Biochemist: This site on ubiquitin-specific protease 12 from Pentapetalae mixes acidic side chains with exposed hydrophobic ones along its strands. How does a nanobody cover the greasy parts without leaving buried charges unpaired?

The target is: MQDLRPIPPPVKSKEEILLFFKLYDPLKEELRYVGRLFVKANGKPGEILTKLNEMSGFGPEEEIELFEEIKFEPKVMCEHIDKKLTFRGNQLEDGDIICFQKLPQVGSSEQRHYPDVPSFLEYVHNRQVFCEL

The starting nanobody is: QVQLQESGGGLVQAGGSLRLSCAASGRLSYHYVFGWFRQAPGKEREFVAAVSSRPTIPYNADSVKGRFTISRDNAKNTVSLQMNSLKPEDTAVYYCAAGKRLKQLNTGNVYWGQGTQVTVSS

Structure prediction before any mutation:
Amino acid sequence: MQDLRPIPPPVKSKEEILLFFKLYDPLKEELRYVGRLFVKANGKPGEILTKLNEMSGFGPEEEIELFEEIKFEPKVMCEHIDKKLTFRGNQLEDGDIICFQKLPQVGSSEQRHYPDVPSFLEYVHNRQVFCEL
Amino acid sequence: QVQLQESGGGLVQAGGSLRLSCAASGRLSYHYVFGWFRQAPGKEREFVAAVSSRPTIPYNADSVKGRFTISRDNAKNTVSLQMNSLKPEDTAVYYCAAGKRLKQLNTGNVYWGQGTQVTVSS
């Protein structure tokens, strides 16, 4: 199988980091893994938005927001990713998890309990604490 | 360079309240995250609370949830810890910490204050 490839498989260079991506669906209240990407640490999140949209079945110009999911035992924390900074400038490192979602719609009746990644991750944290009591 | 100075520690009876303050100076932006940690004699330093920058979200350790409230004032470059319903097991040296990202609070690659003693008597 591997001997059919015309070039070696991509390997992580010291200037690349491997990031893992989850899509938040506020209607389903679901955060699901959609894939992983090697990115150049000096690249910017804006360079991968079209690829993330493709991985999610969205139109190529769908507007999305990105957040880092941070494990901080036993909690899960969240921090916004600034599209104007590089991946390195956002302090993203190899193995980090990025949650993304469509921008919330303006002007519609919003009946969602957890409209965004930060509110959903806070809910997940609170449920874990409550269940352990 | 970032310098952190804690204040507000002291002796208090169980059930009482204290408010710790941490003044940050140096080249801070409003994007820094802040945390409070504590270390009791013979124990490892442990997480108490943190507050992120964008968005501003407070986080608390389970042992202090509902009793302690972290807050920040970006105009004054201060972070505070309101400690209510204090218990003897809250006795420790409390340290302010500042970093660029929440995950740095976990690794300890952050700026530290010198600590302030909190003693809760029964």
């Amino acid at each position: 199988m591997q001997d059919l490839r015309p070039i070696p498989p991509p390997v992580k260079s010291k200037e690349e980091i491997l990031l893992f991506f989850k899509l938040y669906d506020p209607l389903k209240e679901e955060l699901r893994y959609v894939g992983r990407l090697f990115v150049k640490a000096n690249g910017k999140p804006g360079e991968i938005l079209t690829k993330l949209n493709e991985m999610s079945g969205f139109g190529p110009e769908e507007e999305i927001e990105l957040f880092e999911e941070i494990k901080f035992e036993p909690k899960v924390m969240c921090e916004h990713i600034d599209k104007k900074l590089t991946f390195r400038g956002n302090q993203l490192e190899d193995g980090d998890i990025i949650c993304f979602q469509k921008l919330p719609q303006v002007g519609s009746s919003e009946q969602r309990h957890y409209p965004d990644v930060p509110s959903f991750l806070e809910y997940v944290h609170n449920r874990q604490v409550f269940c352990e009591l | 360079q970032v310098q952190l100075q804690e204040s507000g520690g002291g002796l208090v009876q169980a059930g009482g309240s204290l408010r710790l303050s941490c003044a940050a100076s140096g080249r801070l932006s409003y994007h820094y995250v802040f945390g409070w940690f504590r270390q009791a004699p013979g124990k490892e330093r442990e997480f108490v609370a943190a507050v992120s920058s964008r968005p501003t979200i407070p986080y608390n350790a389970d042992s202090v949830k509902g009793r302690f409230t972290i807050s920040r004032d970006n105009a004054k470059n201060t972070v505070s810890l309101q400690m209510n319903s204090l218990k003897p097991e809250d006795t420790a040296v409390y340290y302010c910490a500042a970093g660029k990202r929440l995950k740095q609070l976990n690794t300890g690659n952050v700026y530290w204050g010198q600590g302030t003693q909190v003693t809760v008597s029964s």

Structural biologist: Every structure and binding effect here is computed, not measured. Numbering is sequential along each chain, not an antibody scheme. Each variant builds on the best design so far, the template.

Biochemist: Take I57Y/N106K, in the binder's CDR2 and CDR3 loops. The start has no reliable pose to show the old contacts. Does this variant retain less affinity?

Structural biologist: No, it is predicted to hold more, and becomes the template. Y57 rests against target P118, while K106 touches target F72 and hydrogen-bonds to the target's K71 backbone. Either could help anchor the binder.

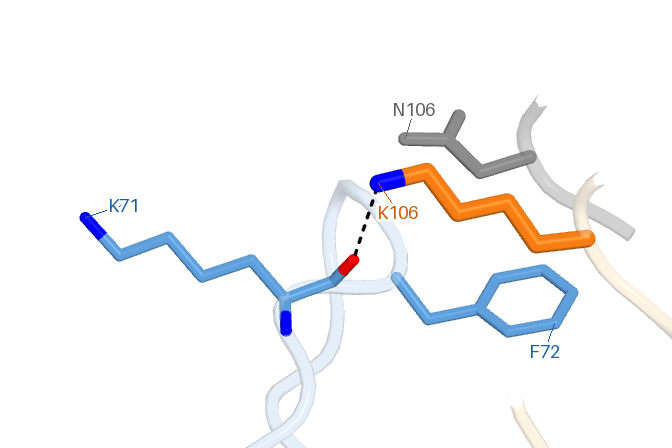
N106K beside target K71 and F72, with the old side chain gray, the new orange and target residues blue. Dashes in these pictures mark polar contacts in a single prediction; only those that persist from model to model count as bonds in the text.

Biochemist: In Y32N/S52L/Q104N, only Q104 starts with a steady contact, a hydrogen bond to target Q91. Do these mutations strengthen the hold?

Structural biologist: Yes, predicted binding strengthens greatly, and all three stay. N104 keeps that bond and L52 meets target E79. Binder D62 trades its salt bridge with target K75 for packing against H125, and binder L102 reaches target F72. The fit may be closer, though no mutation earns sole credit.

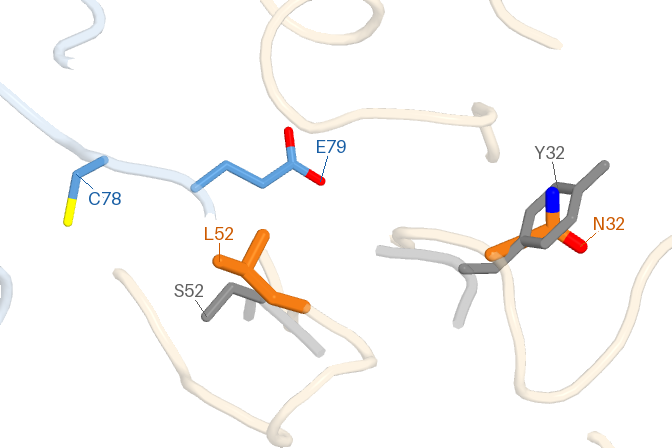
S52L and Y32N, with target C78 and E79.

Biochemist: Y57 lies against target P118. With Y57K, would the binder hold more firmly?

Structural biologist: No, far less firmly in the model. K57 forms a salt bridge with target E122, but binder L52, R54 and N60 lose contacts. An ion pair apparently cannot replace the ring here.

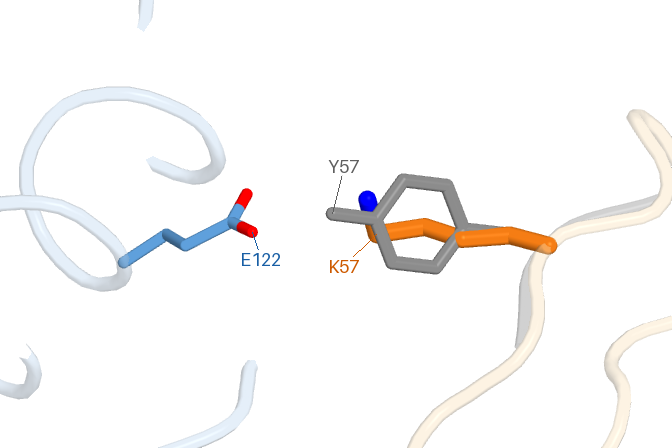
Y57K near target E122, with the old binder superimposed on the new pose.

Biochemist: Y30, in CDR1, has no lasting contact, while K106 touches target K71 and F72. Would Y30G/K106Q be a gain or a loss?

Structural biologist: A predicted loss. Q106 keeps the backbone hydrogen bond but stops packing against target K71. Losing the charge may matter, or glycine may loosen CDR1.

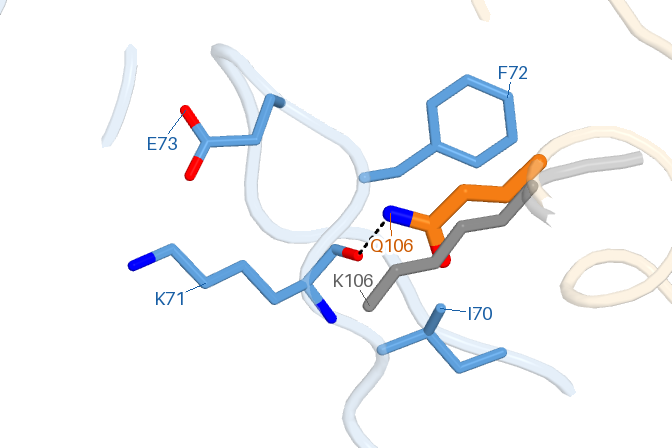
K106Q with target I70, K71, F72 and E73.

Biochemist: L52R/Y57L replaces residues touching target E79 and P118. Which binds more strongly, variant or template?

Structural biologist: The template, by a wide predicted margin. The variant has no dependable pose, so I can only suspect disrupted CDR2 packing.

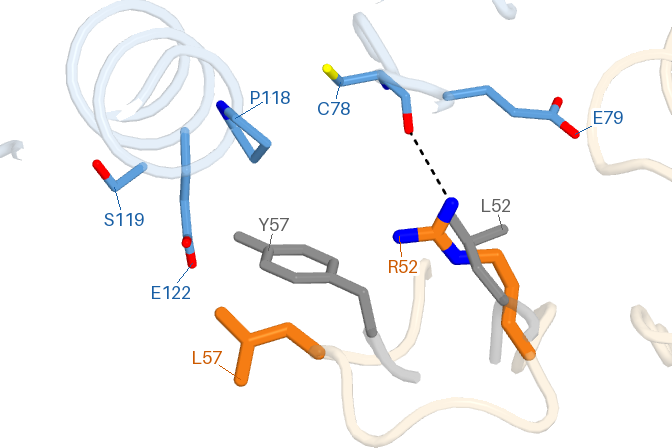
L52R/Y57L with target C78, E79, P118, S119 and E122.

Biochemist: Is binding better after K106W, which replaces the lysine against target K71 and F72?

Structural biologist: It is computed to be much worse, with no convincing pose. Tryptophan may be too bulky and rigid, and it removes the charge.

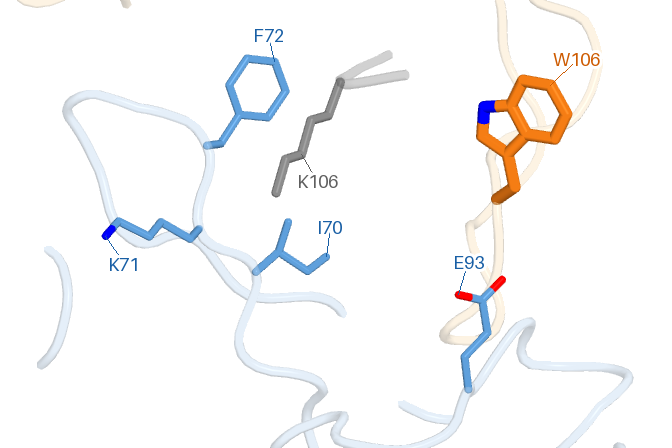
K106W overlaid on the earlier pose, with target I70, K71, F72 and E93.

Biochemist: P58, in CDR2, makes no stable target contact. Does P58T retain less affinity?

Structural biologist: No, its predicted affinity is higher, so it becomes the template. T58 makes no stable contact either, leaving the gain unexplained. Perhaps removing proline lets the flanking tyrosines settle.

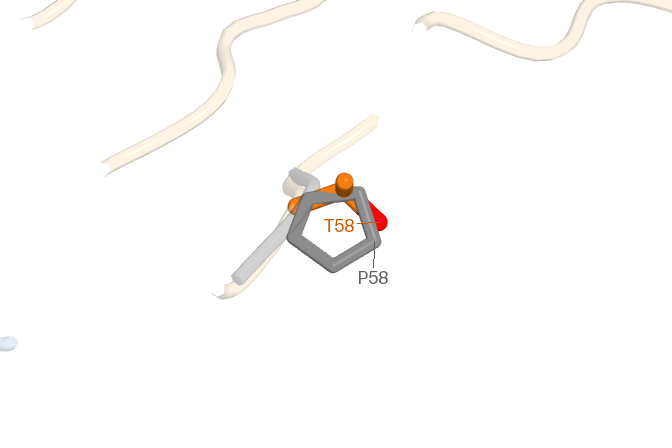
P58T, with the old binder superimposed on the new pose.

Biochemist: L28 and Y30 lack steady contacts, and K100, in CDR3, only grazes target Q91. Does L28I/Y30S/K100E strengthen binding?

Structural biologist: Yes, in the prediction, and all three carry forward. I28 and S30 remain unengaged, and E100 still just brushes Q91. Binder R54 and Y57 now reach target H80, while binder R101 loses packing against target N90. The benefit seems indirect, and I cannot assign it to one mutation.

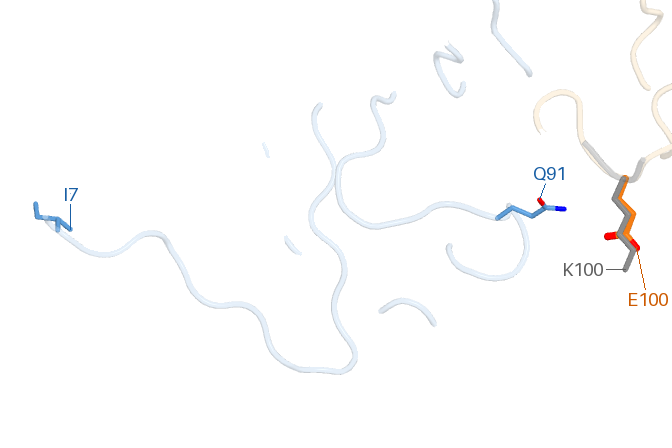
K100E with target I7 and Q91.

Biochemist: So Y57 touches target H80 and P118, while binder G99 has no regular partner. Would Y57I/G99P hold more firmly?

Structural biologist: No, the expected hold is far weaker. I57 keeps only P118, and binder R54 also lets go of target H80. Isoleucine probably lacks the ring's reach, though proline could also distort CDR3.

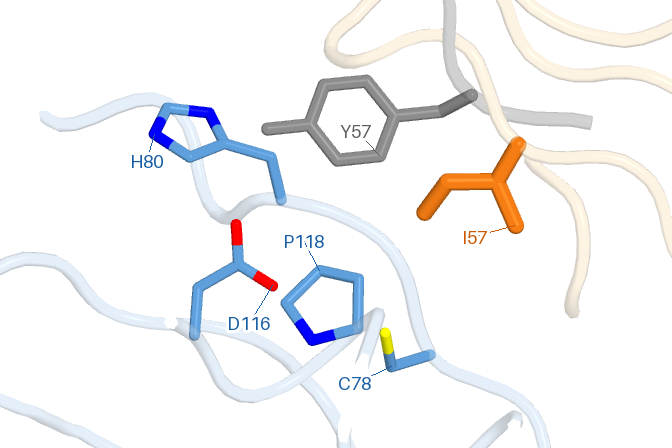
Y57I with target C78, H80, D116 and P118.

Biochemist: Y59, in CDR2, leans on target M77 and hydrogen-bonds to the target's C78 backbone. Is Y59D a gain or a loss?

Structural biologist: A large computed loss, leaving no reliable pose. Aspartate is probably too short for either job, and brings negative charge to an acidic surface.

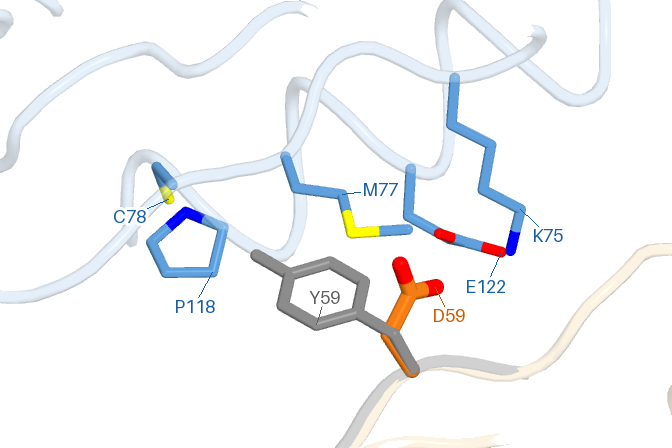
Y59D overlaid on the earlier pose, with target K75, M77, C78, P118 and E122.

Biochemist: L52F/R54L/K106L changes the partners of target E79, H80 and the K71–F72 pair, respectively. How does it rank against the template?

Structural biologist: The template is predicted to bind far more strongly. F52 still meets target E79, but L54 disengages, and L106 lies against target F72 and M77 without the backbone hydrogen bond. Added hydrophobicity seemingly cannot repay the lost polar contacts.

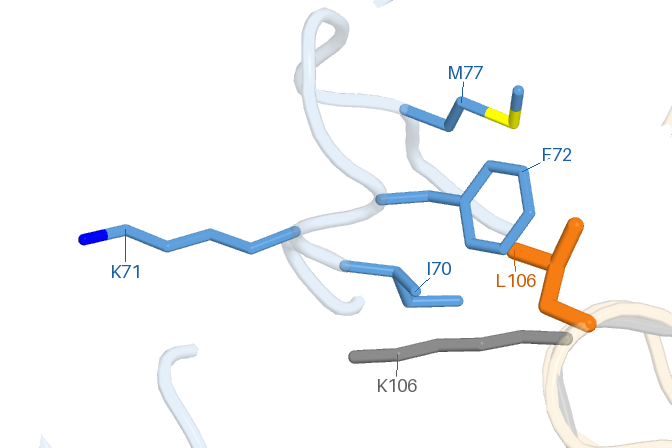
K106L with target I70, K71, F72 and M77.

Biochemist: Y57R/Y59P/K103R replaces the tyrosines against target H80, P118 and M77, plus a CDR3 lysine salt-bridged to target E68 and D96. Is binding better?

Structural biologist: No, modelled binding is much worse, and the pose is uncertain. Losing both rings could suffice, so this says little about K103R alone.

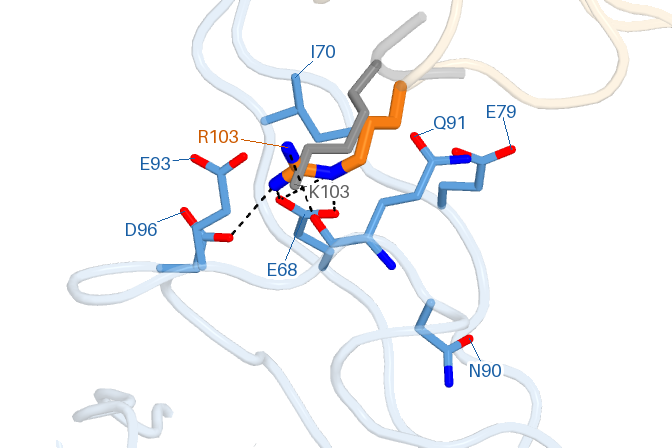
K103R with target E68, I70, E79, N90, Q91, E93 and D96.

Biochemist: In CDR3, R101 pairs with target E68 and E79, L102 nestles among target I70, F72, M77 and E79, and L105 touches target F72. Does R101Y/L102F/L105V retain less affinity?

Structural biologist: Yes, far less is predicted, with no trustworthy pose. Removing the charge while reshaping both leucines plausibly spoils the interface's core.

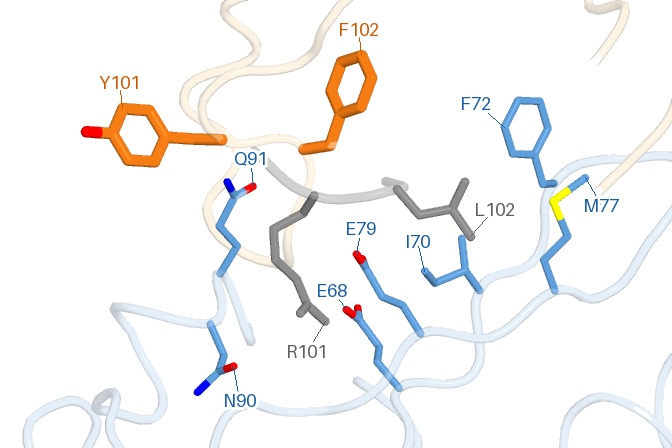
R101Y and L102F overlaid on the earlier pose, with target E68, I70, F72, M77, E79, N90 and Q91.

Biochemist: N104 hydrogen-bonds to target Q91, and L105 sits against target F72. Does N104G/L105F strengthen the hold?

Structural biologist: No, computed binding weakens sharply. F105 still touches target F72, but G104 loses its partner, and binder R101 loses its bridge to target E68. Glycine's flexibility or phenylalanine's bulk may shift the loop.

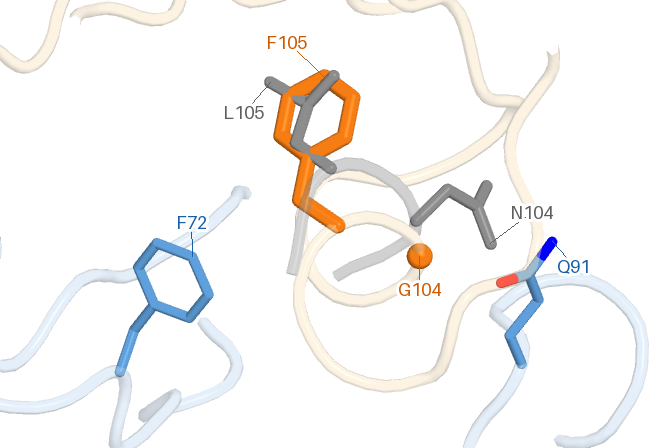
N104G/L105F with target F72 and Q91.

Biochemist: K106 has its backbone hydrogen bond and packing at target K71 and F72. Would K106R hold more firmly?

Structural biologist: No, about as firmly in the model, so lysine stays. R106 keeps the bond and the contact with target F72, though not the packing against K71. Either long, positive side chain seems to suit.

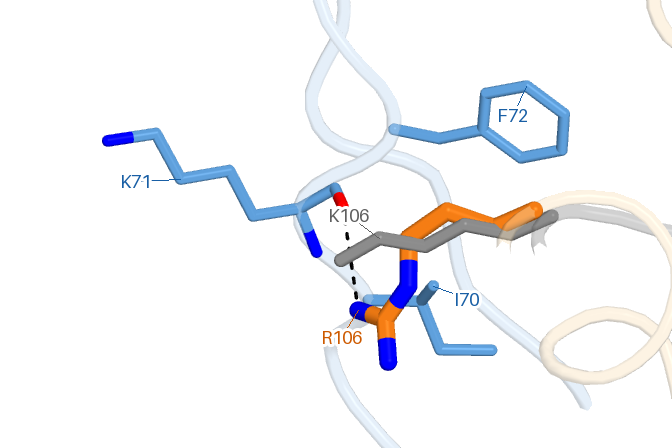
K106R with target I70, K71 and F72.

Biochemist: Would N104H, replacing the asparagine bonded to target Q91, be a gain or a loss?

Structural biologist: Neither, by prediction, and the template stands. H104 and binder K103 both gain packing against target Q91, perhaps offsetting the lost hydrogen bond.

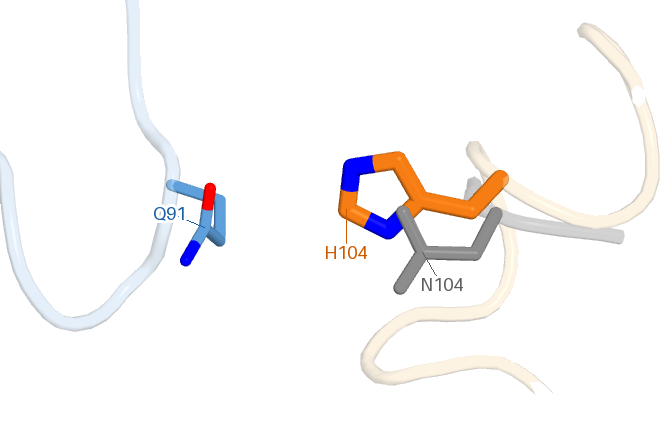
N104H with target Q91.

Biochemist: Which design comes out best overall?

Structural biologist: The one carrying L28I/Y30S/Y32N/S52L/I57Y/P58T/K100E/Q104N/N106K, with a confidently modelled interface and far better predicted binding than the start.

Its sequence is: QVQLQESGGGLVQAGGSLRLSCAASGRISSHNVFGWFRQAPGKEREFVAAVLSRPTYTYNADSVKGRFTISRDNAKNTVSLQMNSLKPEDTAVYYCAAGERLKNLKTGNVYWGQGTQVTVSS

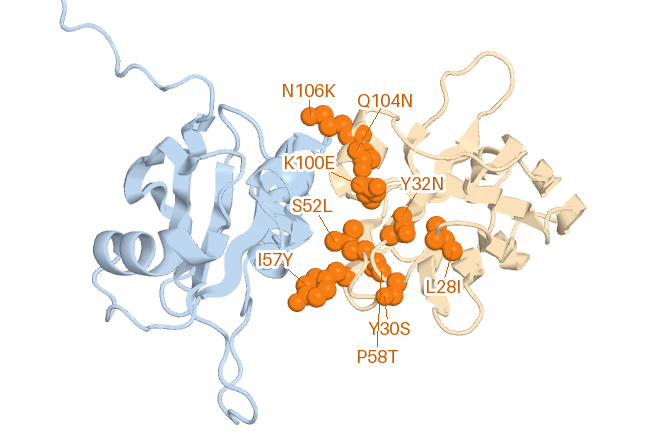
The final complex, with the target pale blue, the binder pale orange and side chains that differ from the start as orange spheres.

Biochemist: What does this target want from a binder?

Structural biologist: The predictions favor a CDR3 that combines positive charge with leucine packing. Binder R101 and K103 pair with the target's acidic E68, E79 and D96, while binder L102 and L105 cover the patch around target F72, although none of these four is mutated alone. Binder position 104 accepts asparagine or histidine, and 106 lysine or arginine.

In CDR2, they favor tyrosines at 57 and 59, against target H80, P118 and M77, with threonine rather than proline between them. Binder L52 and R54 add contacts, as do framework residues F47, N60, D62 and K65. They argue against trading either tyrosine for a charge, even one that finds a salt bridge, against tryptophan at 106, and, less certainly, against replacing polar anchors with hydrophobic residues or the interface leucines with phenylalanine.